# Reading a minibinder's interface with a Knr4/Smi1-like protein

The binder covers a mixed surface of strands and loops on its target, a Knr4/Smi1-like domain-containing protein. A loop bearing a proline and a phenylalanine offers a nonpolar landing place, while a leucine, another phenylalanine and a tyrosine form a second patch. Polar side chains, an acidic loop and the end of the target chain complete the site. The 91-residue minibinder meets this surface with its first two helices.

Target sequence: MGVKSWLFYEELLDDTIITSVENNFGIVFPSDYKKCVEMYNGGYPNPNCFDMDNGEQGILNDLLSFIDSDLNIMMFYNFAEESSIDGLVPFARDPFGNLLCFDYRLNKTSPQVIFFDHEEAGEEAVIPVCSTFTELLDGLYSIK

Starting binder sequence: SGRQERLTRTFFVTLAEDIKKALKNGDEDFLAFAQNLLRWLMQKLGFTVEQADRLFPQVAAEVRKLLAEGEEDPRIMGRSLYRIFVAFIAQ

Predicted structure:
Amino acid sequence: MGVKSWLFYEELLDDTIITSVENNFGIVFPSDYKKCVEMYNGGYPNPNCFDMDNGEQGILNDLLSFIDSDLNIMMFYNFAEESSIDGLVPFARDPFGNLLCFDYRLNKTSPQVIFFDHEEAGEEAVIPVCSTFTELLDGLYSIK
Amino acid sequence: SGRQERLTRTFFVTLAEDIKKALKNGDEDFLAFAQNLLRWLMQKLGFTVEQADRLFPQVAAEVRKLLAEGEEDPRIMGRSLYRIFVAFIAQ
């Protein structure tokens, strides 16, 4: 199992873009995530289903773009901060407007992956998914 | 439920955006990605893959039509796709 291909991605040619976002958010992204988005920025993984700790199934639609003029990672970060718990940094979205986030609240250097349900509030909005970005991608599977 | 309706409406906005991207770029692989996404939603709602595959050409044709008419807003397109979906499942 695991991601086999990426669709509709745009390589990051300017190697300062990720660092600029890190400085703006006051965090350091996981190294495995940074290596992935350098090549597959804004990409749609195939396969793209994942399981959450509560037993629910989710869909990874696309990685948030560092360079999209309209719907970029900076805009989703601001949305998450307005709606929710401080310390969550979004990196991907599902088809319903929910977010996959790195959770920096417990570990600033090894954030876990969580699912943020934008229609819930407080701790009920956060569903643990897995420990790392690589674990997320290695766990992706096809519908059925 | 109201939550399910809101989520389903948002899904069709996303689907419209994806179909629009696929059509504007002539990307058949990405169009297949959008089709698989509809299969997933339909199965989650208790419908079959075959029903999803009958619905998909209708929603893709609507996005193509709206683009030809100059509409580019996925939220507007999504409302149209949702109406097609509702009509489809009512049969």
């Amino acid at each position: 199992m695991g991601v086999k291909s990426w669709l509709f991605y745009e390589e990051l040619l300017d190697d300062t873009i990720i660092t600029s976002v890190e400085n703006n958010f006051g965090i350091v992204f996981p190294s495995d995530y940074k290596k992935c988005v350098e090549m597959y920025n804004g990409g749609y993984p195939n396969p793209n289903c994942f399981d959450m700790d509560n037993g629910e199934q989710g869909i990874l639609n696309d990685l948030l773009s560092f360079i999209d003029s309209d719907l970029n990672i900076m805009m989703f970060y601001n949305f998450a901060e307005e709606s929710s718990i401080d310390g969550l940094v979004p990196f991907a979205r599902d088809p319903f407007g929910n977010l996959l986030c790195f959770d920096y609240r417990l570990n600033k250097t090894s954030p876990q992956v969580i699912f943020f349900d934008h229609e819930e509030a407080g701790e009920e909005a956060v569903i643990p998914v897995c420990s790392t970005f690589t674990e997320l991608l290695d766990g992706l599977y096809s519908i059925k | 439920s109201g939550r399910q309706e809101r989520l389903t409406r948002t899904f069709f906005v996303t689907l419209a955006e994806d179909i629009k991207k696929a059509l504007k770029n002539g990307d058949e692989d990405f169009l297949a990605f959008a089709q698989n996404l509809l299969r997933w939603l339909m199965q989650k709602l208790g419908f079959t893959v075959e029903q999803a595959d009958r619905l998909f050409p209708q929603v893709a044709a609507e996005v193509r039509k709206l683009l030809a008419e100059g509409e580019e807003d996925p939220r507007i397109m999504g409302r149209s796709l949702y109406r097609i979906f509702v009509a489809f499942i009512a049969q």

All structures and outcomes here are model predictions rather than experimental results. Each variant makes one replacement in the parent, meaning the best design so far, and is compared with that parent.

## 1. Gln43→Arg

Gln43, on the binder's second helix, only grazes Ile143 and Lys144 at the end of the target chain. Introduced into this binder, Gln43→Arg is predicted to be a neutral change for binding, so the parent stays.

The arginine keeps just a faint contact with target Lys144. Elsewhere, binder Asp27 settles against target Phe8, and binder Lys21 is no longer close to the like-charged target Arg93. A positive charge near a lysine might seem costly, but this contact is probably too loose to matter.

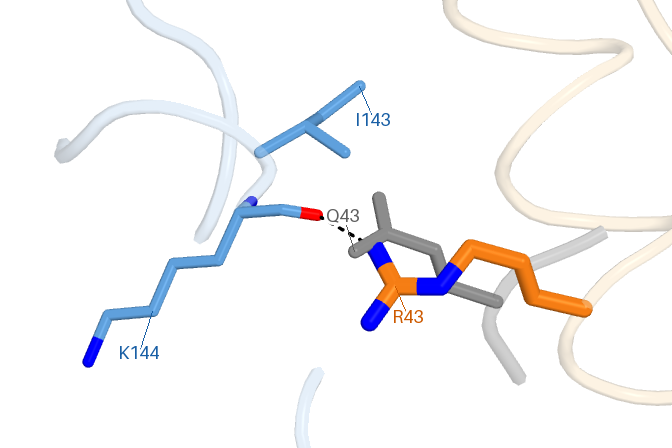
Gln43→Arg near target Ile143 and Lys144, with the old side chain in gray, the new one in orange and target residues in blue. These views use one predicted model apiece and draw its polar contacts as dashes; only those that persist from model to model count as bonds in the text.

## 2. Phe11→Trp

Phe11, on the binder's first helix, rests against Pro95 and Phe96 in a target loop. The Phe11→Trp variant is modelled to engage the target far less strongly than the parent does, and is set aside.

The model cannot place this binder reliably, so there are no new contacts to read. Tryptophan is aromatic too, but its larger double ring may not fit the space that phenylalanine occupies.

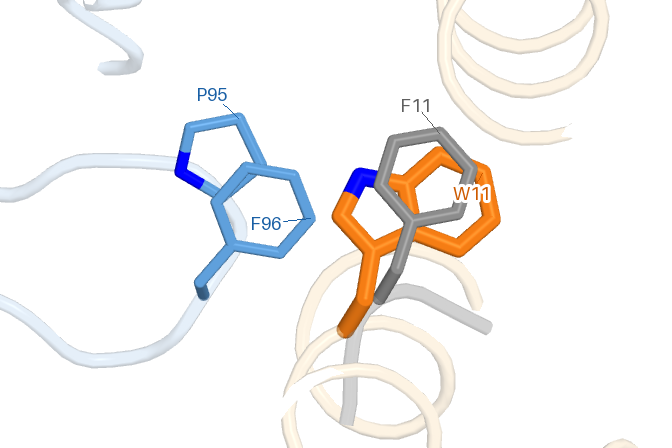
Phe11→Trp beside target Pro95 and Phe96.

## 3. Arg3→Asn

Near the start of the first helix, binder Arg3 forms a salt bridge with Asp117 in the target's acidic loop. Per the model, Arg3→Asn probably impairs recognition of the target, and arginine is retained.

Asparagine is shorter and uncharged, and it merely brushes target Glu119. The missing salt bridge is the visible difference, but one replacement cannot separate the cost of removing arginine from that of adding asparagine, which tends to be a poor helix former.

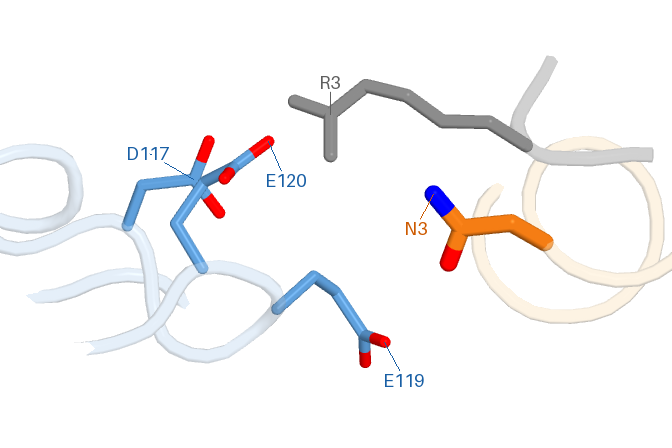
Arg3→Asn with target Asp117, Glu119 and Glu120.

## 4. Gln43→Asp

This replacement puts a short acidic side chain where binder Gln43 skims target Ile143 and Lys144. In this binder, Gln43→Asp is computed to be neutral for binding, and the parent is unchanged.

The aspartate finds no lasting partner, although binder Arg3 now leans on target Glu119 and binder Asp27 on target Phe8. It may simply be too short to pair with the target's terminal lysine.

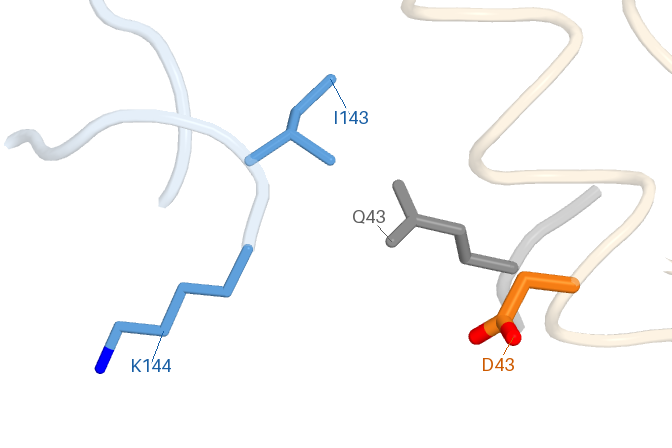
Gln43→Asp near target Ile143 and Lys144.

## 5. Phe11→Asp

Here the binder ring that lies against target Pro95 and Phe96 gives way to a small carboxylate. The Phe11→Asp variant is predicted to engage the target far more weakly than the parent, which keeps its phenylalanine.

No dependable bound arrangement emerges. A plausible reading is that aspartate removes nonpolar packing and also puts a charge where it would have to shed water without gaining a partner.

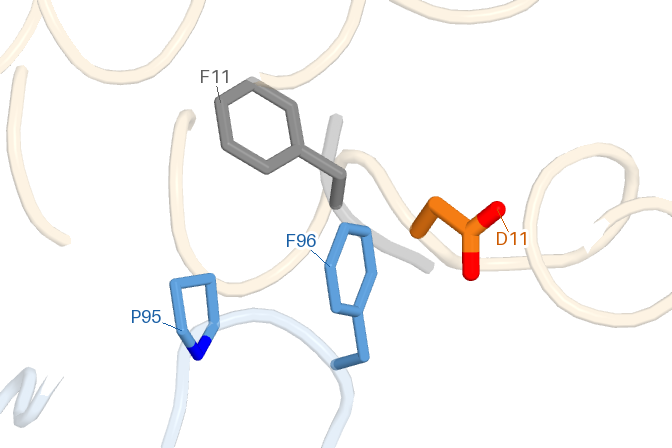
Phe11→Asp beside target Pro95 and Phe96.

## 6. Thr14→Tyr

Thr14, on the binder's first helix, sits against target Pro95 and hydrogen-bonds to its backbone. According to the model, Thr14→Tyr probably weakens recognition of the target, so it is not carried forward.

The tyrosine spreads across target Arg93, Pro95 and Gly97, but the backbone hydrogen bond disappears, and binder Phe33 loses touch with target Leu7. These contacts do not establish the cause; one possibility is that the hydroxyl at the ring's tip is poorly accommodated.

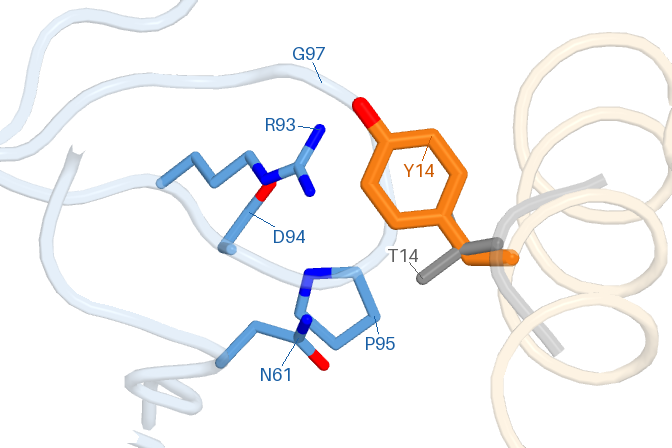
Thr14→Tyr among target Asn61, Arg93, Asp94, Pro95 and Gly97.

## 7. Thr14→Phe

The same binder threonine, with its packing and hydrogen bond to target Pro95, now becomes a ring without a hydroxyl. Introduced here, Thr14→Phe is expected to be neutral for binding, and threonine stays.

Like tyrosine, phenylalanine covers target Arg93, Pro95 and Gly97, giving up both the hydrogen bond and the contact between binder Phe33 and target Leu7. Those shared losses therefore cannot alone explain the tyrosine result, and suspicion falls on its hydroxyl. The comparison is imperfect, since here binder Asp27 also reaches target Phe8 and binder Lys21 moves clear of target Arg93.

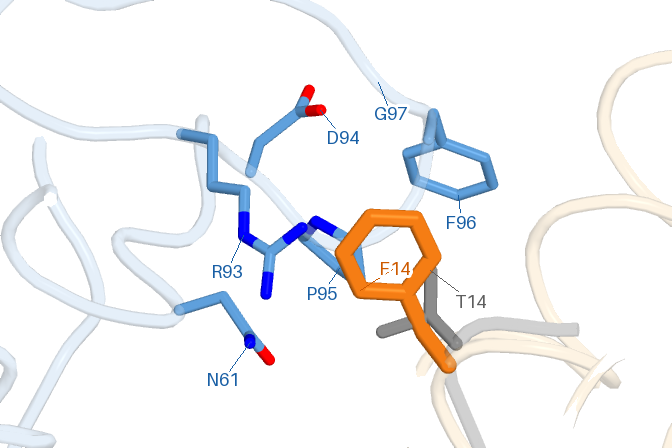
Thr14→Phe among target residues including Arg93, Pro95, Phe96 and Gly97.

## 8. Gln43→Glu

Glutamate adds a negative charge while preserving the shape of binder Gln43, which lightly touches target Ile143 and Lys144. The Gln43→Glu variant is modelled to engage the target about as strongly as the parent, and is not adopted.

The new side chain only skims target Lys144, forming no salt bridge. Binder Arg3 gains contact with target Glu119, and binder Lys21 draws away from target Arg93. Tolerance of either charge suggests that position 43 lies at a water-exposed rim.

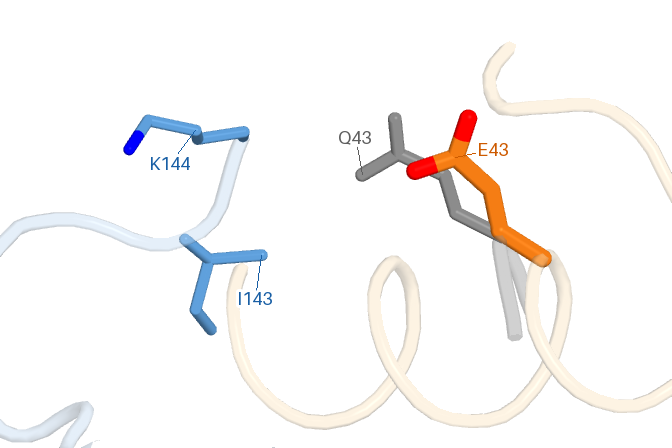
Gln43→Glu near target Ile143 and Lys144.

## 9. Phe30→Leu

Phe30, on the binder's second helix, lies on the patch formed by target Leu7, Phe8 and Tyr44. Per the model, Phe30→Leu probably enhances recognition of the target, and this variant becomes the parent.

Leucine stays against target Phe8 and Tyr44 but lets go of Leu7. Farther off, binder Arg3 meets target Glu119, and binder Glu17 meets target Leu71 while nearing the like-charged Asp68. Binder Asn25 leaves target Phe8, and binder Trp40 loses its hydrogen bond to target Gln57 and its contact with Ile143. The smaller nonpolar side chain may let the helices seat more comfortably, though these mixed changes give no clear explanation.

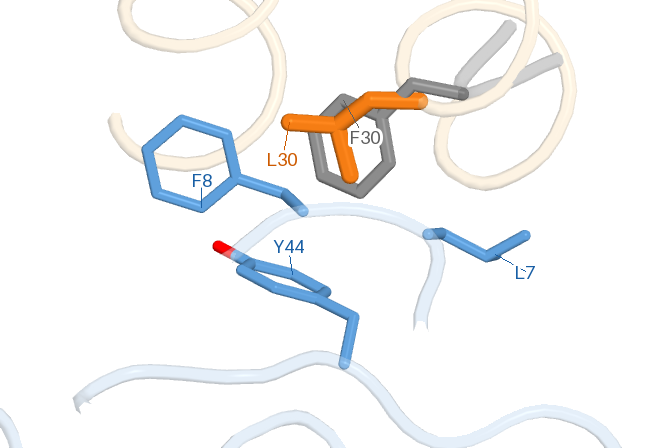
Phe30→Leu against target Leu7, Phe8 and Tyr44.

## 10. Leu37→Asn

In the new parent, Leu37 on the second helix makes only glancing contact with target Ile59, Asn61 and Pro95. Introduced into this binder, Leu37→Asn is a predicted improvement for binding, and it is carried forward with Leu30.

Asparagine hydrogen-bonds to target Asn48 and Asn61 and nestles against Ile59. Its amide can both donate and accept hydrogen bonds, so it probably satisfies polar groups that leucine could not. Binder Asn25, Asp29 and Phe33 also gain contact with target Phe8, Leu7 and Asn48, respectively. Meanwhile, binder Glu17 withdraws from target Asp68 and Leu71, and binder Lys20 gives up a salt bridge to target Asp70.

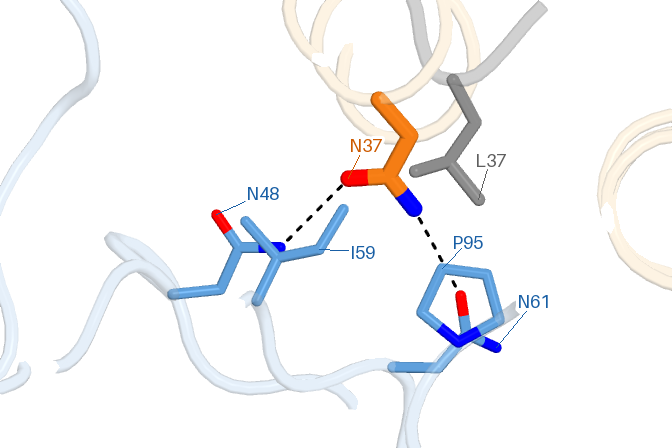
Leu37→Asn with target Asn48, Ile59, Asn61 and Pro95.

## 11. Asn37→Gln

Binder Asn37, bonded to target Asn48 and Asn61 and resting on Ile59, is lengthened by one carbon. The Asn37→Gln variant is computed to engage the target about as strongly as the parent, so asparagine remains.

Glutamine preserves these contacts and adds a hydrogen bond to the backbone of target Leu60, while binder Asn36 reaches target Ile143. The shared amide appears to be what counts. Any benefit from the extra bond may be offset by the cost of ordering a more flexible side chain.

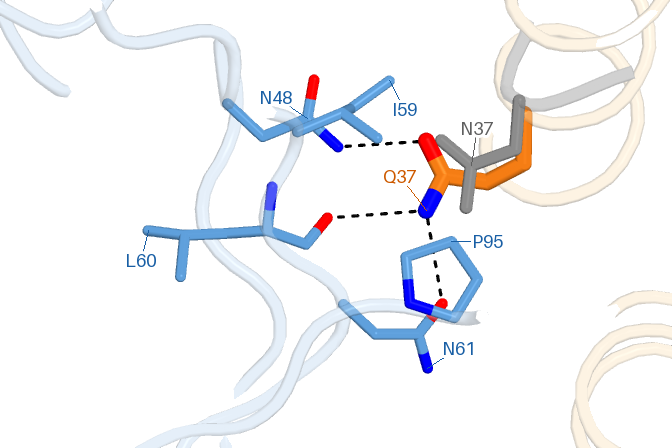
Asn37→Gln with target Asn48, Ile59, Leu60, Asn61 and Pro95.

## 12. Leu41→Phe

Leu41, on the binder's second helix, leans on target Phe96. By the model's account, Leu41→Phe probably leaves recognition of the target intact, and the parent stands.

The new ring also meets target Phe96, and binder Lys44 gains a hydrogen bond to target Gln57. Leucine seems already to supply the nonpolar cover needed here.

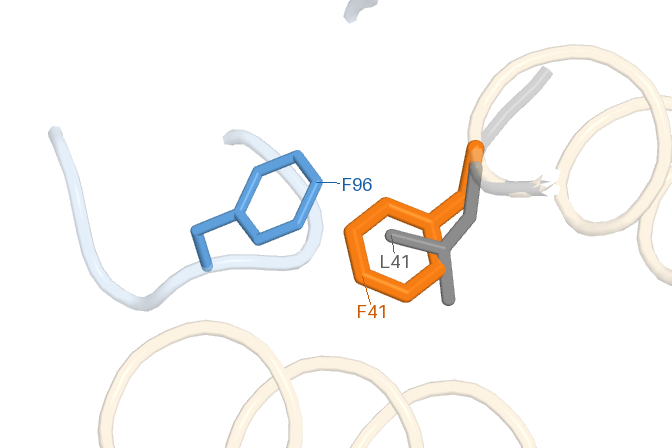
Leu41→Phe beside target Phe96.

## 13. Glu17→Asp

Glu17, on the binder's first helix, forms a salt bridge with target Arg93. In this parent, Glu17→Asp is predicted to be a neutral change for binding, and glutamate is kept.

The shorter acid holds no persistent contact with the target. The bridge may contribute little, as is common for exposed charge pairs that compete with water.

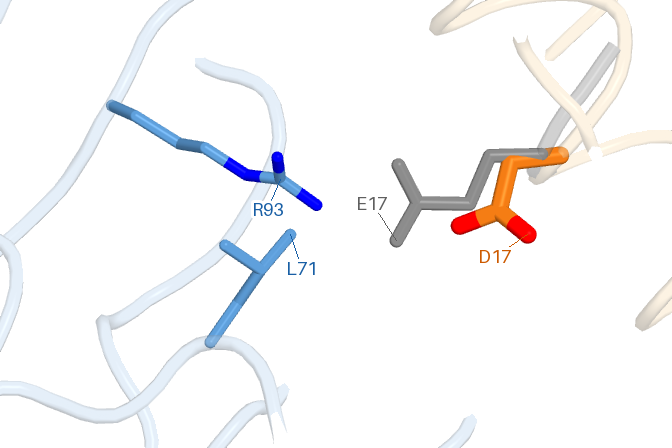
Glu17→Asp near target Leu71 and Arg93.

## 14. Gln43→Trp

A bulky aromatic side chain now replaces binder Gln43, which is still only just in reach of target Ile143 and Lys144. The Gln43→Trp variant is expected to engage the target about as well as the parent, and is not taken forward.

Tryptophan lies against target Ile143, while binder Trp40 loses the hydrogen bond to target Gln57 that it makes in the current parent. The gain and loss may cancel, or both may be minor.

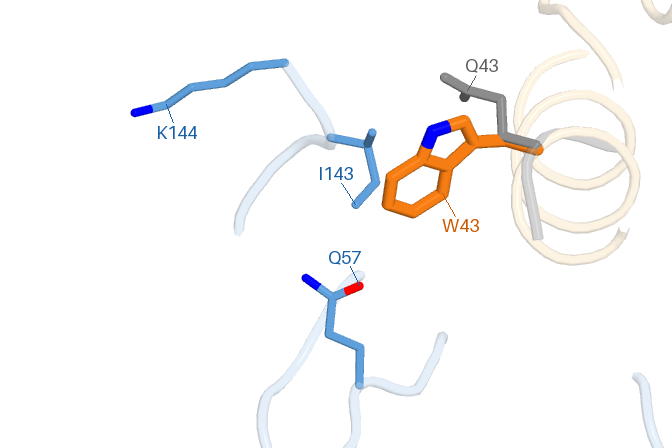
Gln43→Trp with target Gln57, Ile143 and Lys144.

## 15. Arg3→Ser

In the current parent, Arg3 pairs with target Asp117 and rests against Glu119. Per the model, Arg3→Ser probably preserves recognition of the target, and the parent is unchanged.

Serine loses the salt bridge and scarcely reaches target Glu119, which binder Leu7 now contacts. The bridge thus looks dispensable, at least here. The earlier setback with asparagine may reflect that residue's own properties or the different parent.

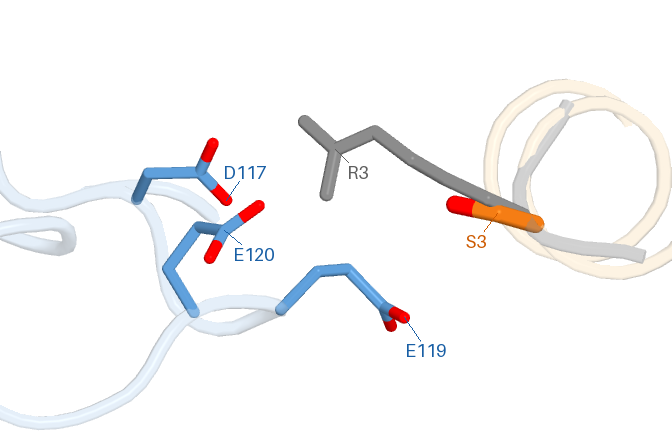
Arg3→Ser with target Asp117, Glu119 and Glu120.

## 16. Phe11→Ile

Binder Phe11, seated against target Pro95 and Phe96, is exchanged for a branched nonpolar residue. Introduced into this binder, Phe11→Ile is predicted to be a large setback for binding, and it is dropped.

Isoleucine still touches both target residues, but binder Leu41 parts from target Phe96. A new salt bridge between binder Arg3 and target Glu119 evidently does not compensate. Together with the tryptophan and aspartate results, this suggests that the site needs phenylalanine's size and flat shape as well as its hydrophobicity.

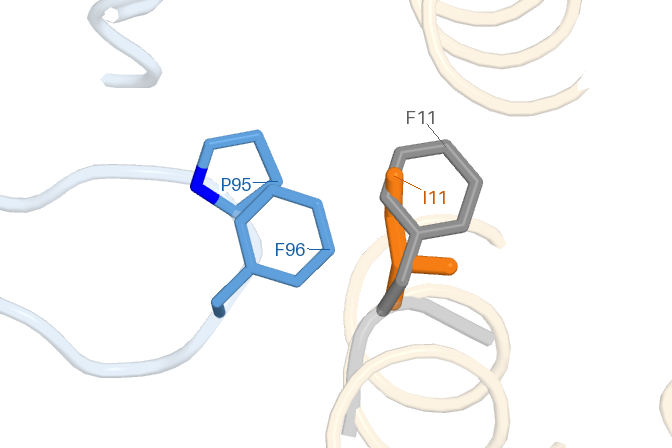
Phe11→Ile beside target Pro95 and Phe96.

## 17. Asp29→Ser

Asp29, early in the binder's second helix, touches target Leu7. The Asp29→Ser variant is modelled to engage the target about as strongly as the parent, so aspartate stays.

Serine makes the same contact. A leucine offers no partner for a charge, which probably explains why the carboxylate is not missed.

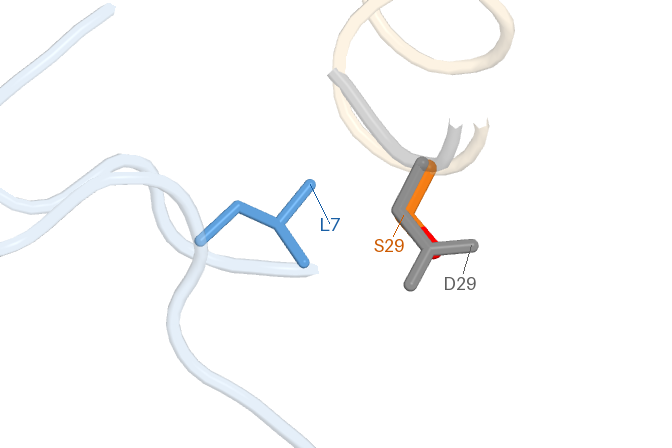
Asp29→Ser beside target Leu7.

## 18. Arg6→Lys

Arg6, on the binder's first helix, forms a salt bridge with target Glu119. According to the model, Arg6→Lys probably leaves recognition of the target intact, and arginine is retained.

Lysine keeps the bridge and also lies along target Glu119. Either long, positively charged side chain seems able to serve this acidic loop.

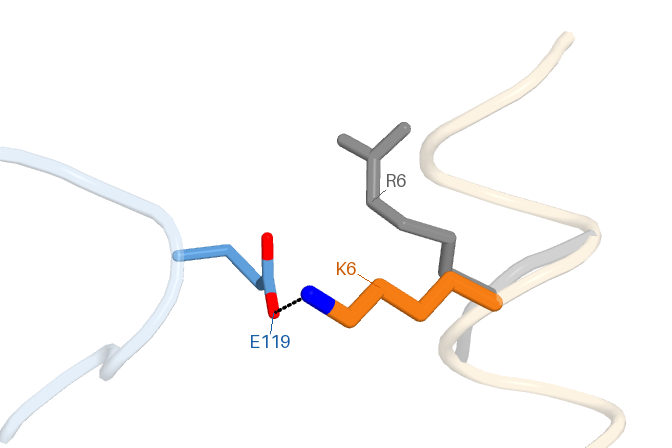
Arg6→Lys beside target Glu119.

## The resulting design and what the target asks for

The best design overall is Phe30→Leu/Leu37→Asn. It is predicted to bind far better than the starting design, and its interface is modelled with confidence.

Final binder sequence: SGRQERLTRTFFVTLAEDIKKALKNGDEDLLAFAQNNLRWLMQKLGFTVEQADRLFPQVAAEVRKLLAEGEEDPRIMGRSLYRIFVAFIAQ

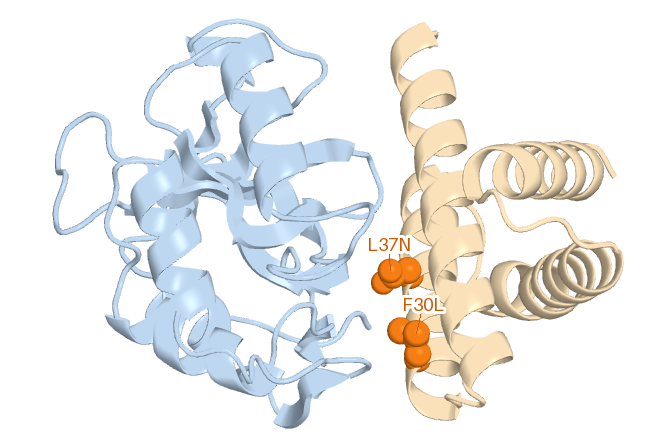
The whole final complex, with the target in pale blue, the binder in pale orange and the side chains that differ from the start as orange spheres.

The predictions favor a closely fitted nonpolar cluster around target Pro95 and Phe96. Binder Phe11 is the most demanding position tested, and tryptophan, isoleucine and aspartate are all best avoided there. Binder Leu7, Thr10 and Trp40 also cover this loop but are never varied. Position 41 accepts leucine or phenylalanine, while position 14 accepts threonine or phenylalanine and fares worse with tyrosine.

On the second helix, the predictions favor leucine over phenylalanine at position 30, facing target Phe8 and Tyr44. At position 37 they prefer an amide to leucine, with either asparagine or glutamine able to hydrogen-bond to target Asn48 and Asn61.

The binder's edges appear more forgiving. Positions 6, 17, 29 and 43 tolerate the replacements tried without predicted gain, and position 3 tolerates serine, although asparagine is disfavored in the starting design. Above all, the predictions favor phenylalanine at 11, leucine at 30 and an amide side chain at 37.